# Fitting a nanobody to a 2'-5' RNA ligase

A tyrosine sits on one strand of this binding site, its ring offering a flat surface to lean on and its hydroxyl a chance to hydrogen-bond. It belongs to our target, a 2'-5' RNA ligase from Comamonadaceae, or possibly one domain of that protein. The binder is a 117-residue nanobody. Every structure and outcome here is a computed prediction, with no binding measurements behind it.

Target sequence: MAARRQLLIGLFPTREVQAKIETHRKEWLWPRGCSFPPLERLHLTLQYLDDQQEDAEQRLRAALAEVSTQPLELTLDRSCTWPNNVSVMQLSEHEGLRRLQRDITHVLLRAGFPLLVHVWTPHITIARHSEHAAGPTLRTPIRWTATEFRLVRSHFTSPFRHELLGSYPLH

Starting nanobody: QVQLVESGGGLVQAGGSLRLSCAASGIISFIYSVAWYRQDPGKQRALVARIDRDDKIKYDDSVKGRFTISRDNAKNTVHLQMNSLKPEDTAVYYCNANVDFGPPAYWGQGTQVTVSS

In silico complex, binder last:
Amino acid sequence: MAARRQLLIGLFPTREVQAKIETHRKEWLWPRGCSFPPLERLHLTLQYLDDQQEDAEQRLRAALAEVSTQPLELTLDRSCTWPNNVSVMQLSEHEGLRRLQRDITHVLLRAGFPLLVHVWTPHITIARHSEHAAGPTLRTPIRWTATEFRLVRSHFTSPFRHELLGSYPLH
Amino acid sequence: QVQLVESGGGLVQAGGSLRLSCAASGIISFIYSVAWYRQDPGKQRALVARIDRDDKIKYDDSVKGRFTISRDNAKNTVHLQMNSLKPEDTAVYYCNANVDFGPPAYWGQGTQVTVSS
């Protein structure tokens, strides 16, 4: 059903942004049984891949190095709980972010990596198993300057961890 | 897309057993949780059992000790072993899967479980 390791390409908020997200998350009334990603694991996913053997991983890294996109000025402006019982921070529309996601998808396809075809909805997950959770209106939009994207291996172990495989500056 | 097919429902006498199966296909590599829900007429679906990608399990209190959720990764299937069935277990049971890349949850079509007294 699910592999114990998976690759994630994403934007990771700075410690300042993490703290602002945490302040908002603490204002919610959470149902019992929720799980909360720790601040250092908060992220905006751009793409997922199955884990790769070393040769394919090197090809993946080379493909991602081809991406050229300016730094992004992102705004987290609202939050909600989705039908899949995940509570998320949502972003104002950002053309540059959509372009970055498309460019990453394009270089991966060109490098021969099979990708999931799905509707991509940019978000940062702040809770799982949060059925019916509702939070307050986000009082102040959270601004976030993204200056790199990362390639990370997720280890679905106890404890769960991220392994940084590469960082790709935005110019 | 994730497709879910339930099987194993039916009619059974109280005290009996059933084994429900949920077979998953499509983009299944990114499923982070699979669950069984039940639905009574006129009510919202209620969680019966859930198994997460890291094998953390949750049961509704009413089924603890009687039902067991398990995963067969080779067959991409999640099972619900239902023992010591009671008439109040009668419901339509739905398989549910959630993935890591967006809002949609995926649901099977449901399977009827009927427990006669």
């Amino acid at each position: 059903m699910a592999a114990r390791r998976q690759l994630l390409i994403g934007l990771f908020p700075t410690r300042e942004v993490q703290a602002k997200i945490e302040t908002h998350r603490k204002e919610w009334l959470w149902p019992r049984g929720c799980s909360f990603p720790p601040l250092e694991r908060l992220h905006l996913t751009l793409q997922y891949l199955d884990d790769q053997q070393e040769d394919a991983e090197q090809r993946l890294r080379a493909a991602l190095a081809e991406v050229s996109t300016q730094p992004l000025e992102l705004t987290l402006d609202r939050s909600c709980t989705w039908p899949n019982n995940v509570s998320v921070m949502q972003l104002s529309e950002h053309e540059g972010l959509r372009r970055l996601q498309r460019d990453i998808t394009h270089v991966l396809l060109r490098a021969g990596f099979p990708l999931l075809v799905h509707v991509w909805t940019p978000h940062i997950t702040i809770a799982r198993h949060s059925e019916h959770a509702a939070g307050p209106t986000l009082r102040t939009p959270i601004r976030w300057t993204a200056t790199e994207f990362r390639l990370v291996r997720s280890h679905f172990t106890s404890p769960f961890r991220h392994e940084l495989l590469g960082s790709y500056p935005l110019h | 897309q994730v497709q879910l097919v339930e099987s194993g429902g039916g009619l059974v006498q109280a005290g009996g057993s059933l084994r429900l199966s949920c077979a998953a296909s499509g983009i299944i590599s990114f499923i982070y949780s699979v669950a069984w829900y039940r639905q009574d007429p006129g009510k919202q679906r209620a969680l019966v059992a859930r198994i997460d990608r890291d094998d953390k399990i949750k049961y509704d209190d009413s089924v603890k000790g009687r039902f067991t959720i398990s995963r067969d990764n080779a067959k991409n299937t999640v099972h619900l072993q239902m023992n010591s069935l009671k008439p109040e277990d009668t419901a339509v049971y739905y398989c549910n899967a959630n993935v890591d890349f967006g809002p949609p949850a995926y649901w099977g079509q449901g399977t009827q479980v009927t427990v006669s007294s």

Numbering runs sequentially along each chain and follows no antibody scheme. Each round mutates the nanobody and compares the result with the current lead, which at first is the starting design.

## Round 1: F30H + S33L

Both positions lie in CDR1. Phe30 rests against the target's Gln6, Tyr48, Leu49 and Leu116, while Ser33 only grazes its His129.

Provided F30H + S33L is present, the nanobody's hold is predicted to loosen sharply, so the pair is dropped. The model cannot place this variant reliably. A polar histidine may suit that largely greasy patch poorly, or leucine may crowd position 33.

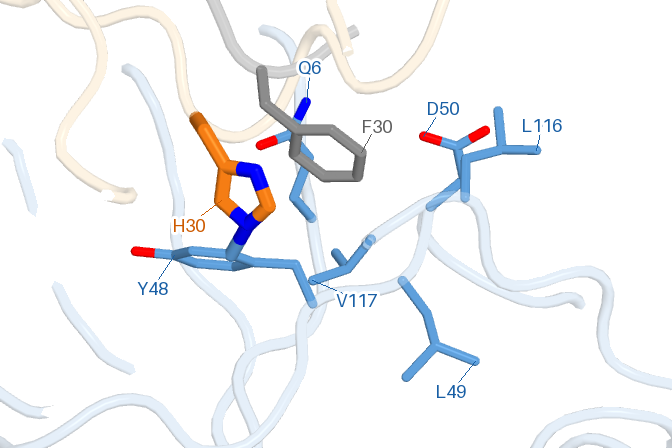
F30H beside target residues including Gln6, Tyr48 and Leu116, with the old side chain gray, the new one orange and the target's residues blue. In every panel, a dashed line is a polar contact in that particular model; a bond that most other predictions lack is treated as absent in the text.

## Round 2: Y32N + D100G

Tyr32 in CDR1 lies against the target's Val86, Arg128 and His129 and hydrogen-bonds to the backbone of its Asn84. Asp100 in CDR3 forms a salt bridge with that same arginine, and meets the target's Tyr48 through packing and a backbone hydrogen bond.

The variant is predicted to bind far less tightly than the current lead and is discarded. No trustworthy arrangement emerges. Losing the ring and the negative charge together plausibly leaves Arg128 without partners.

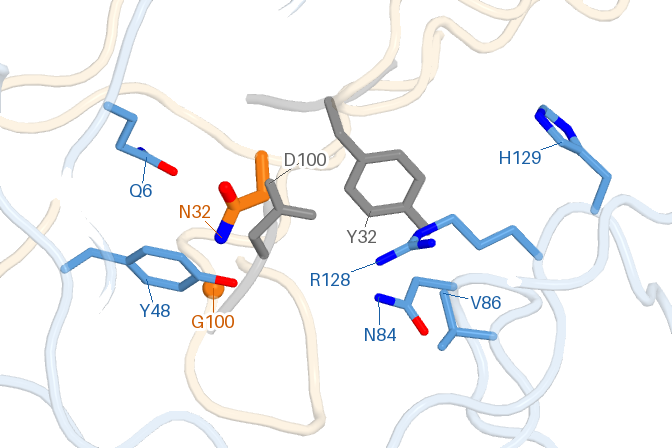
Y32N + D100G, with the target's Tyr48, Asn84, Val86, Arg128 and His129.

## Round 3: F101G

Phe101 in CDR3 sets its ring against the target's Tyr48, Leu116 and His118.

The short version for F101G: much worse predicted binding, and the lead stays. Glycine only brushes the target's Tyr48, His118 and His123, and the nanobody repositions. Its Gln1 and Lys56 find new contacts, but Phe30 loses the target's Gln6, and Tyr32 loses Asn84 and Val86. In this setting, the ring may help keep the neighboring CDR1 seated.

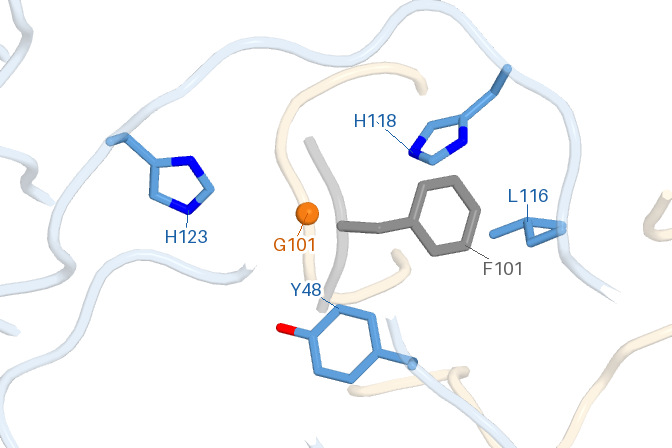
F101G near the target's Tyr48, Leu116, His118 and His123.

## Round 4: Y32N + G102S

Tyr32 covers the target's Val86, Arg128 and His129. Both it and Gly102, in CDR3, hydrogen-bond to the target's Asn84, the glycine through its backbone.

With these mutations, the expected grip is far weaker, and neither is kept. The model finds no dependable binding position. Y32N is common to this round and round 2, which casts suspicion on losing the ring, though serine could also disturb a backbone shape that glycine allows.

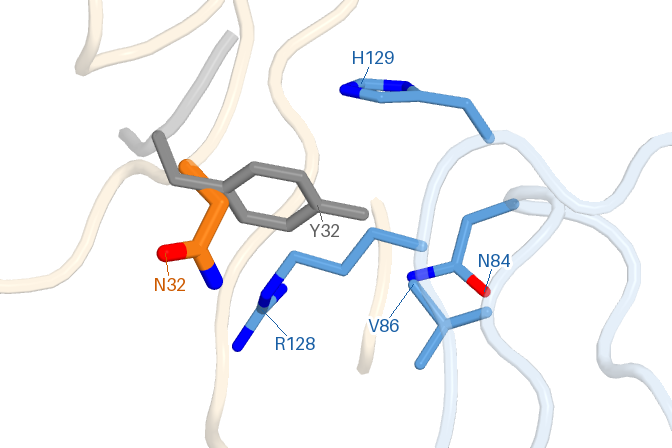
Y32N with the target's Asn84, Val86, Arg128 and His129.

## Round 5: I27T + S33P

In CDR1, Ile27 makes a hydrophobic contact with the target's Leu116, and Ser33 skims its His129.

This complex is predicted to be much weaker than the lead's, so the pair is set aside. Its geometry is too uncertain to read. Proline removes a backbone NH and could distort CDR1, but its effect cannot be separated from the threonine's.

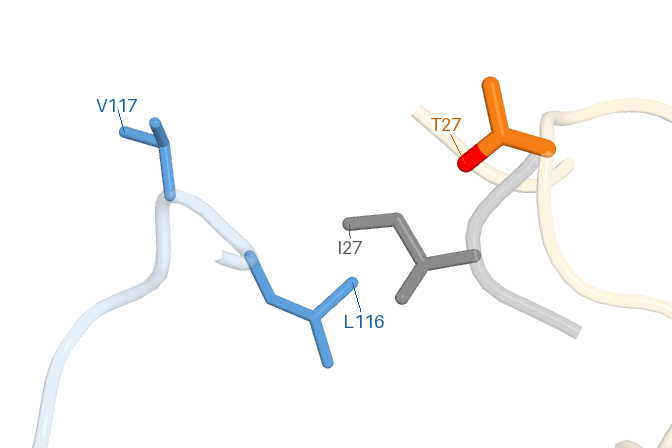
I27T by the target's Leu116 and Val117, with the variant laid onto the earlier design's pose.

## Round 6: P103Y

Pro103 in CDR3 leans on the target's Trp82 and shares a backbone-to-backbone hydrogen bond with its Asn84.

In brief, P103Y is predicted to bind worse and is not retained. Tyrosine keeps a backbone bond to Asn84 but gives up Trp82. The nanobody's Tyr32 and Gly102 lose their own bonds to Asn84, and its Arg53 loses one to the target's Ala3. Proline's compact, rigid ring probably helps shape this loop.

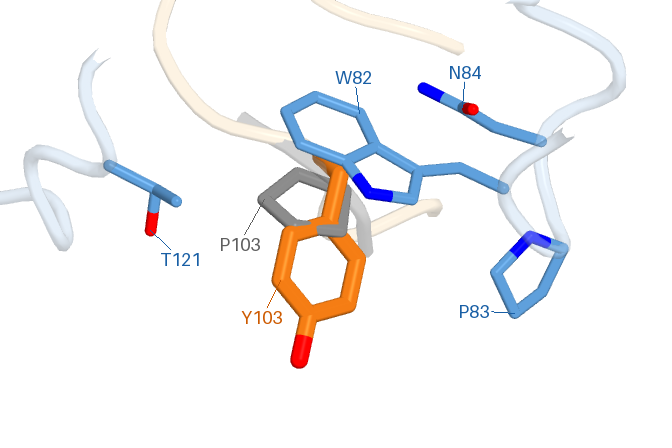
P103Y beside the target's Trp82, Pro83, Asn84 and Thr121.

## Round 7: Y32F

This mutation removes only the hydroxyl from Tyr32, the CDR1 residue that bonds to the target's Asn84 backbone and contacts Val86, Arg128 and His129.

Given Y32F, the predicted hold tightens, and the variant becomes the current lead. Phenylalanine keeps the ring contacts without the hydrogen bond. A partly buried hydroxyl must shed water, and this one may not have repaid that cost.

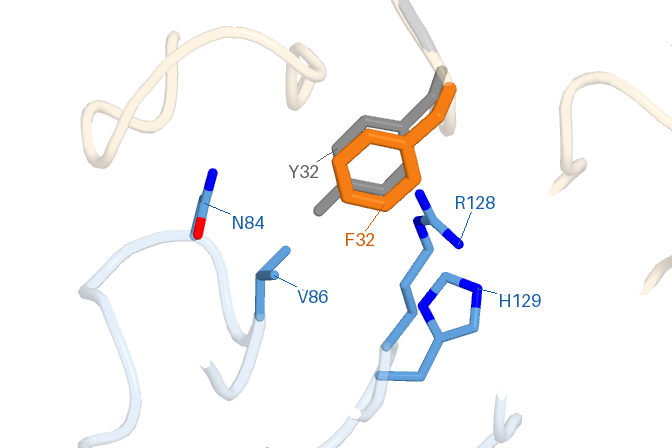
Y32F among the target's Asn84, Val86, Arg128 and His129.

## Round 8: N98S + P103A

In CDR3, Asn98 rests against the target's Asn84. Pro103 bonds to that residue's backbone and, in the current lead, touches both Trp82 and Thr121.

The variant is computed to bind less tightly, so the lead is unchanged. Serine hardly reaches Asn84, while alanine keeps Trp82 and the backbone bond but loses Thr121. Smaller side chains may leave this edge loosely filled, and either could be responsible.

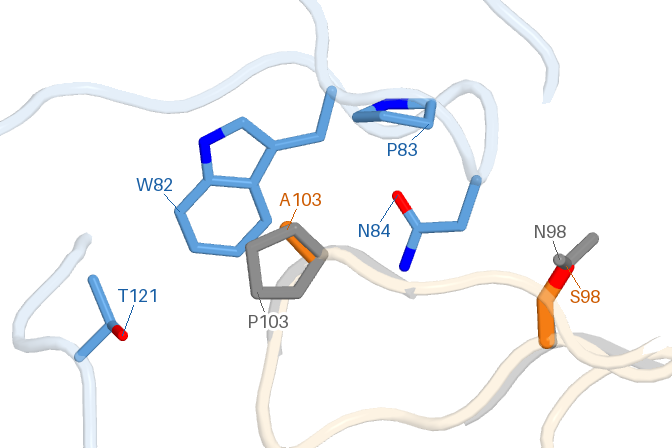
N98S + P103A with the target's Trp82, Pro83, Asn84 and Thr121.

## Round 9: I28W

Ile28 in CDR1 makes only glancing contact with Met1 and Ala2 at the target's N-terminus.

The upshot for I28W: far worse expected binding, and it is dropped. Tryptophan lies against the target's Arg4 and bonds to it through the backbone. However, the nanobody's Ala24 and Val34 lose the target's Met1, and Phe30 loses Gln6. The bulky ring seems to gain its contacts by displacing others.

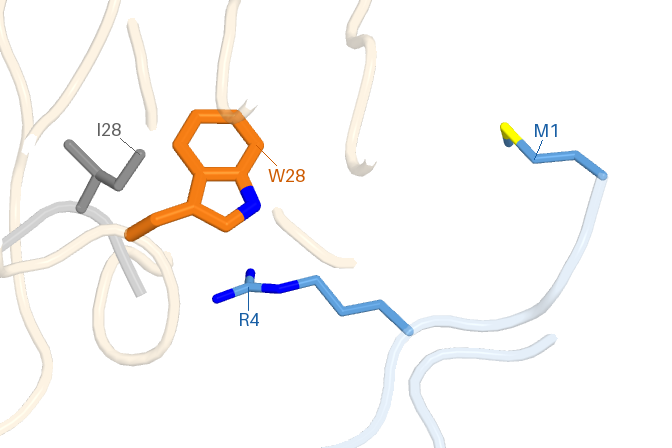
I28W near the target's Met1 and Arg4.

## Round 10: F30K + R50K

Phe30 sits against the target's Gln6, Tyr48 and Leu116. Arg50, in CDR2, both touches and hydrogen-bonds to the target's His129.

With both lysines in place, the modelled hold loosens greatly, and the pair is discarded. No reliable complex is predicted. Putting a charge against a mostly hydrophobic patch is a plausible cause, although lysine also lacks arginine's flat tip for meeting His129.

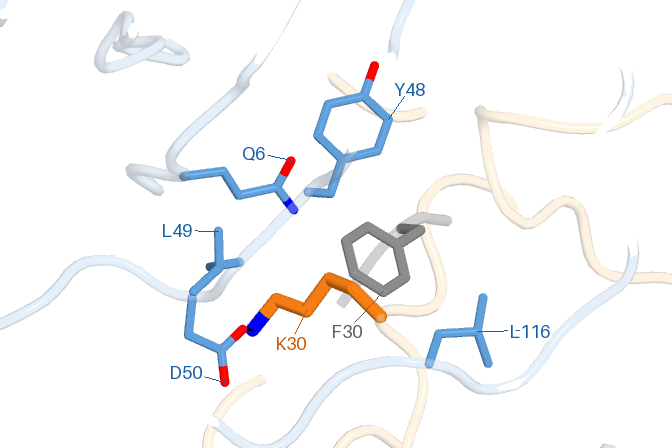
F30K beside target residues including Gln6, Tyr48 and Leu116.

## Round 11: I27Q

Ile27 lies alongside the target's Leu116, one nonpolar side chain against another.

The I27Q variant is expected to bind about as tightly as the current lead, which stays in place. Glutamine hydrogen-bonds to the backbone of Leu116 instead. Nearby, the nanobody's Phe30 gains the target's Val117 while Phe101 loses Tyr48. These exchanges appear to cancel out.

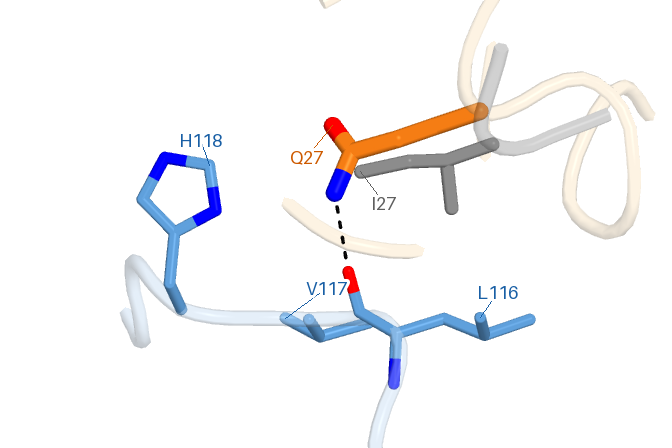
I27Q with the target's Leu116, Val117 and His118.

## Round 12: R53N + D100H

Arg53 in CDR2 touches the target's Ala2 and Phe156 and bonds to the Ala3 backbone. Asp100 holds the target's Tyr48 and pairs its charge with Arg128.

In short, predicted binding is worse, and neither mutation stays. Asparagine retains only Phe156, and histidine only its packing with Tyr48. The nanobody settles differently, with Phe30 leaving the target's Gln6 and Phe32 leaving Arg128. The missing salt bridge is a reasonable suspect, but it is not tested alone.

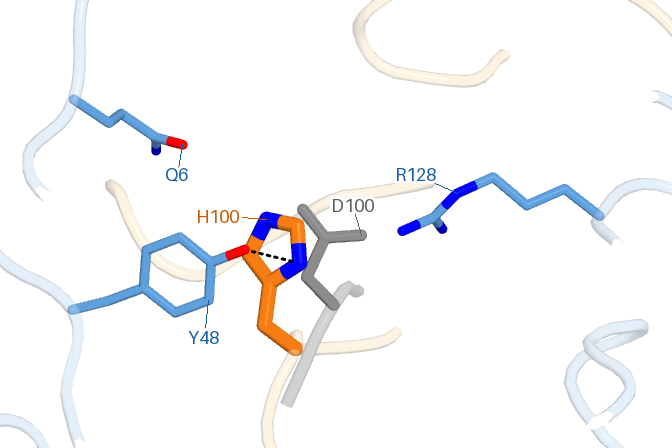
D100H near the target's Gln6, Tyr48 and Arg128.

## Round 13: R50Q

Arg50 meets the target's His129 through both packing and a hydrogen bond.

Provided glutamine takes its place, the hold is predicted to loosen, so arginine remains. Gln50 makes the same kinds of contact with His129, and the contacts therefore do not explain the drop.

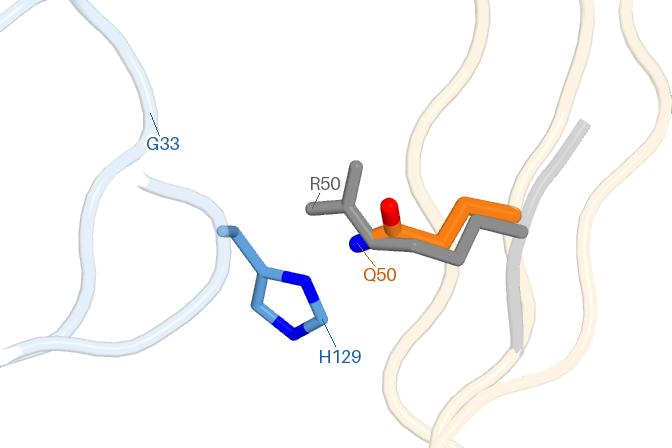
R50Q with the target's Gly33 and His129.

## Round 14: I28V + F30L

Both CDR1 side chains get smaller. Ile28 lightly brushes the target's Met1 and Ala2, and Phe30 contacts its Gln6, Tyr48 and Leu116.

The complex is predicted to be tighter, and this variant takes over as the current lead. Valine makes no consistent target contact, while leucine keeps Tyr48 and Leu116. The nanobody's Asn73 and Asp100 lose hydrogen bonds to the target's Met1 and Tyr48, respectively. The patch evidently accepts a nonaromatic hydrophobe, but the contacts explain neither the gain nor which mutation provides it.

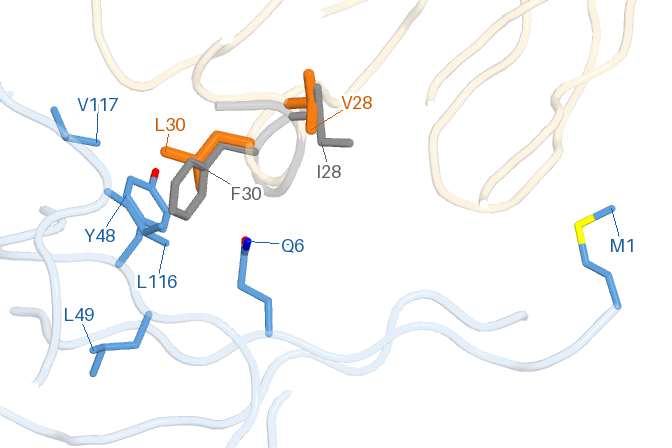
I28V + F30L with the target's Met1, Gln6, Tyr48 and Leu116.

## Round 15: S29R + L30I

In CDR1, Ser29 hydrogen-bonds to the target's Asp50 and, through its backbone, to Gln6. Leu30 nestles against the target's Tyr48 and Leu116.

The short version: far worse computed binding, and the pair is left behind. Arginine forms a salt bridge with Asp50, but the bond to Gln6 disappears. Isoleucine loses Tyr48 and scarcely reaches Leu116, while the nanobody's Phe32 loses Val86 and its Arg53 nears the target's like-charged Arg128. Arginine's bulk or isoleucine's branching close to the backbone may unseat CDR1.

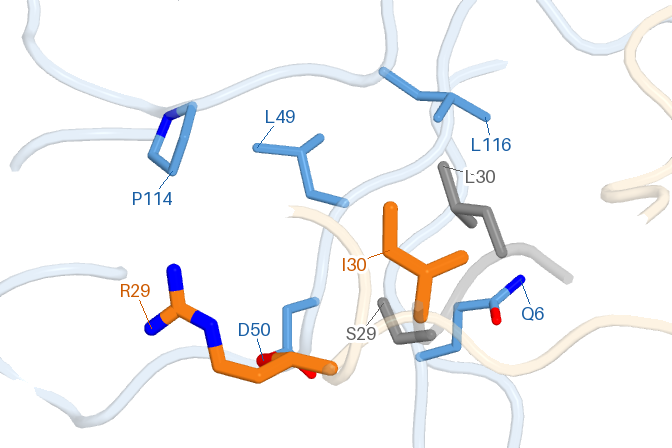
S29R + L30I by the target's Gln6, Asp50 and Leu116, with the old binder laid onto the new pose.

## Round 16: F101G + P104E

In the current lead's CDR3, Phe101 touches only the target's Val117, and Pro104 just skirts its Asn84.

With this pair present, the predicted hold tightens, making it the new lead. Gly101 lightly meets the target's Tyr48, Val119, Thr121 and His123, and Glu104 remains at the fringe of Asn84. Asp100 gains packing with Tyr48 but loses a backbone bond to His123, Pro103 loses Thr121, and Arg53 comes close to the target's Arg128.

F101G alone was predicted to be very costly in round 3. Here the ring has fewer contacts to lose, and P104E may change how the loop bends, so the different surroundings could account for the reversal.

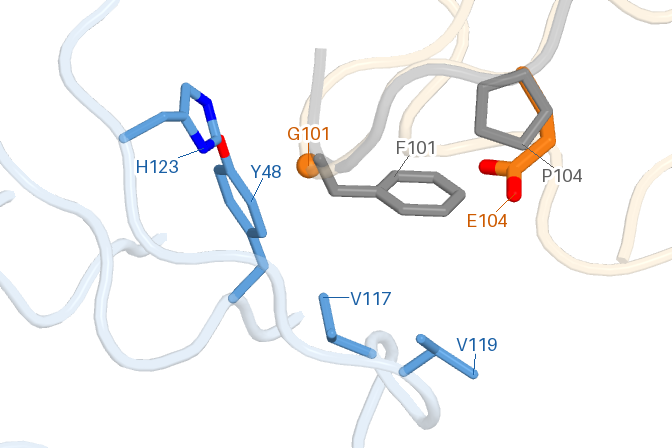
F101G + P104E with the target's Tyr48, Val117, Val119 and His123.

## What this target wants

The best design is the round 16 variant, carrying I28V + F30L + Y32F + F101G + P104E. It is predicted to bind far better than the start, with a confidently modelled interface.

Final nanobody: QVQLVESGGGLVQAGGSLRLSCAASGIVSLIFSVAWYRQDPGKQRALVARIDRDDKIKYDDSVKGRFTISRDNAKNTVHLQMNSLKPEDTAVYYCNANVDGGPEAYWGQGTQVTVSS

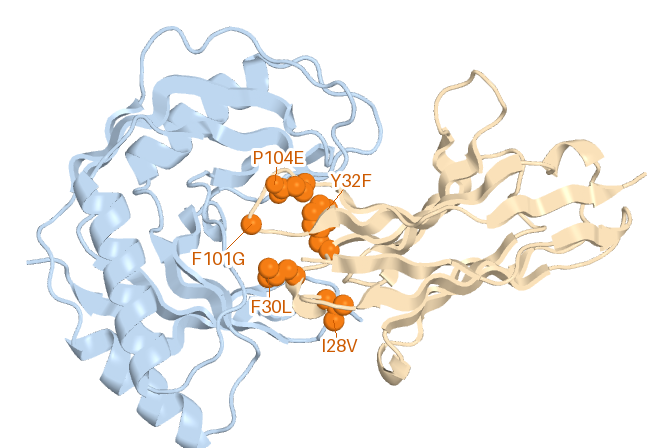
The whole final complex, with the target pale blue, the nanobody pale orange and side chains that differ from the start as orange spheres.

In CDR1, the predictions favor leucine at position 30 against the target's Tyr48 and Leu116, and phenylalanine at 32 across Val86, Arg128 and His129. They favor a small hydrogen-bonding serine at 29, facing Asp50, and a modest side chain at 28. Position 27 tolerates isoleucine or glutamine.

In CDR2, arginine is preferred at 50, joining the nanobody's Asp52 at the target's His129, while Asp55 pairs with the target's Arg4. In CDR3, the favored designs keep Asp100 opposite Arg128, with Asn98, Gly102 and Pro103 along Asn84 and the proline against Trp82.

The predictions argue against bulky aromatics at 28 and 103, and against glycine at 101 without regard to its surroundings. With less certainty, since these were tried only in pairs, they also disfavor polar or charged residues at 30, losing the ring at 32, removing the acid at 100, and leucine or proline at 33. Above all, they do not favor a new hydrogen bond or salt bridge that comes at the expense of CDR1's fit.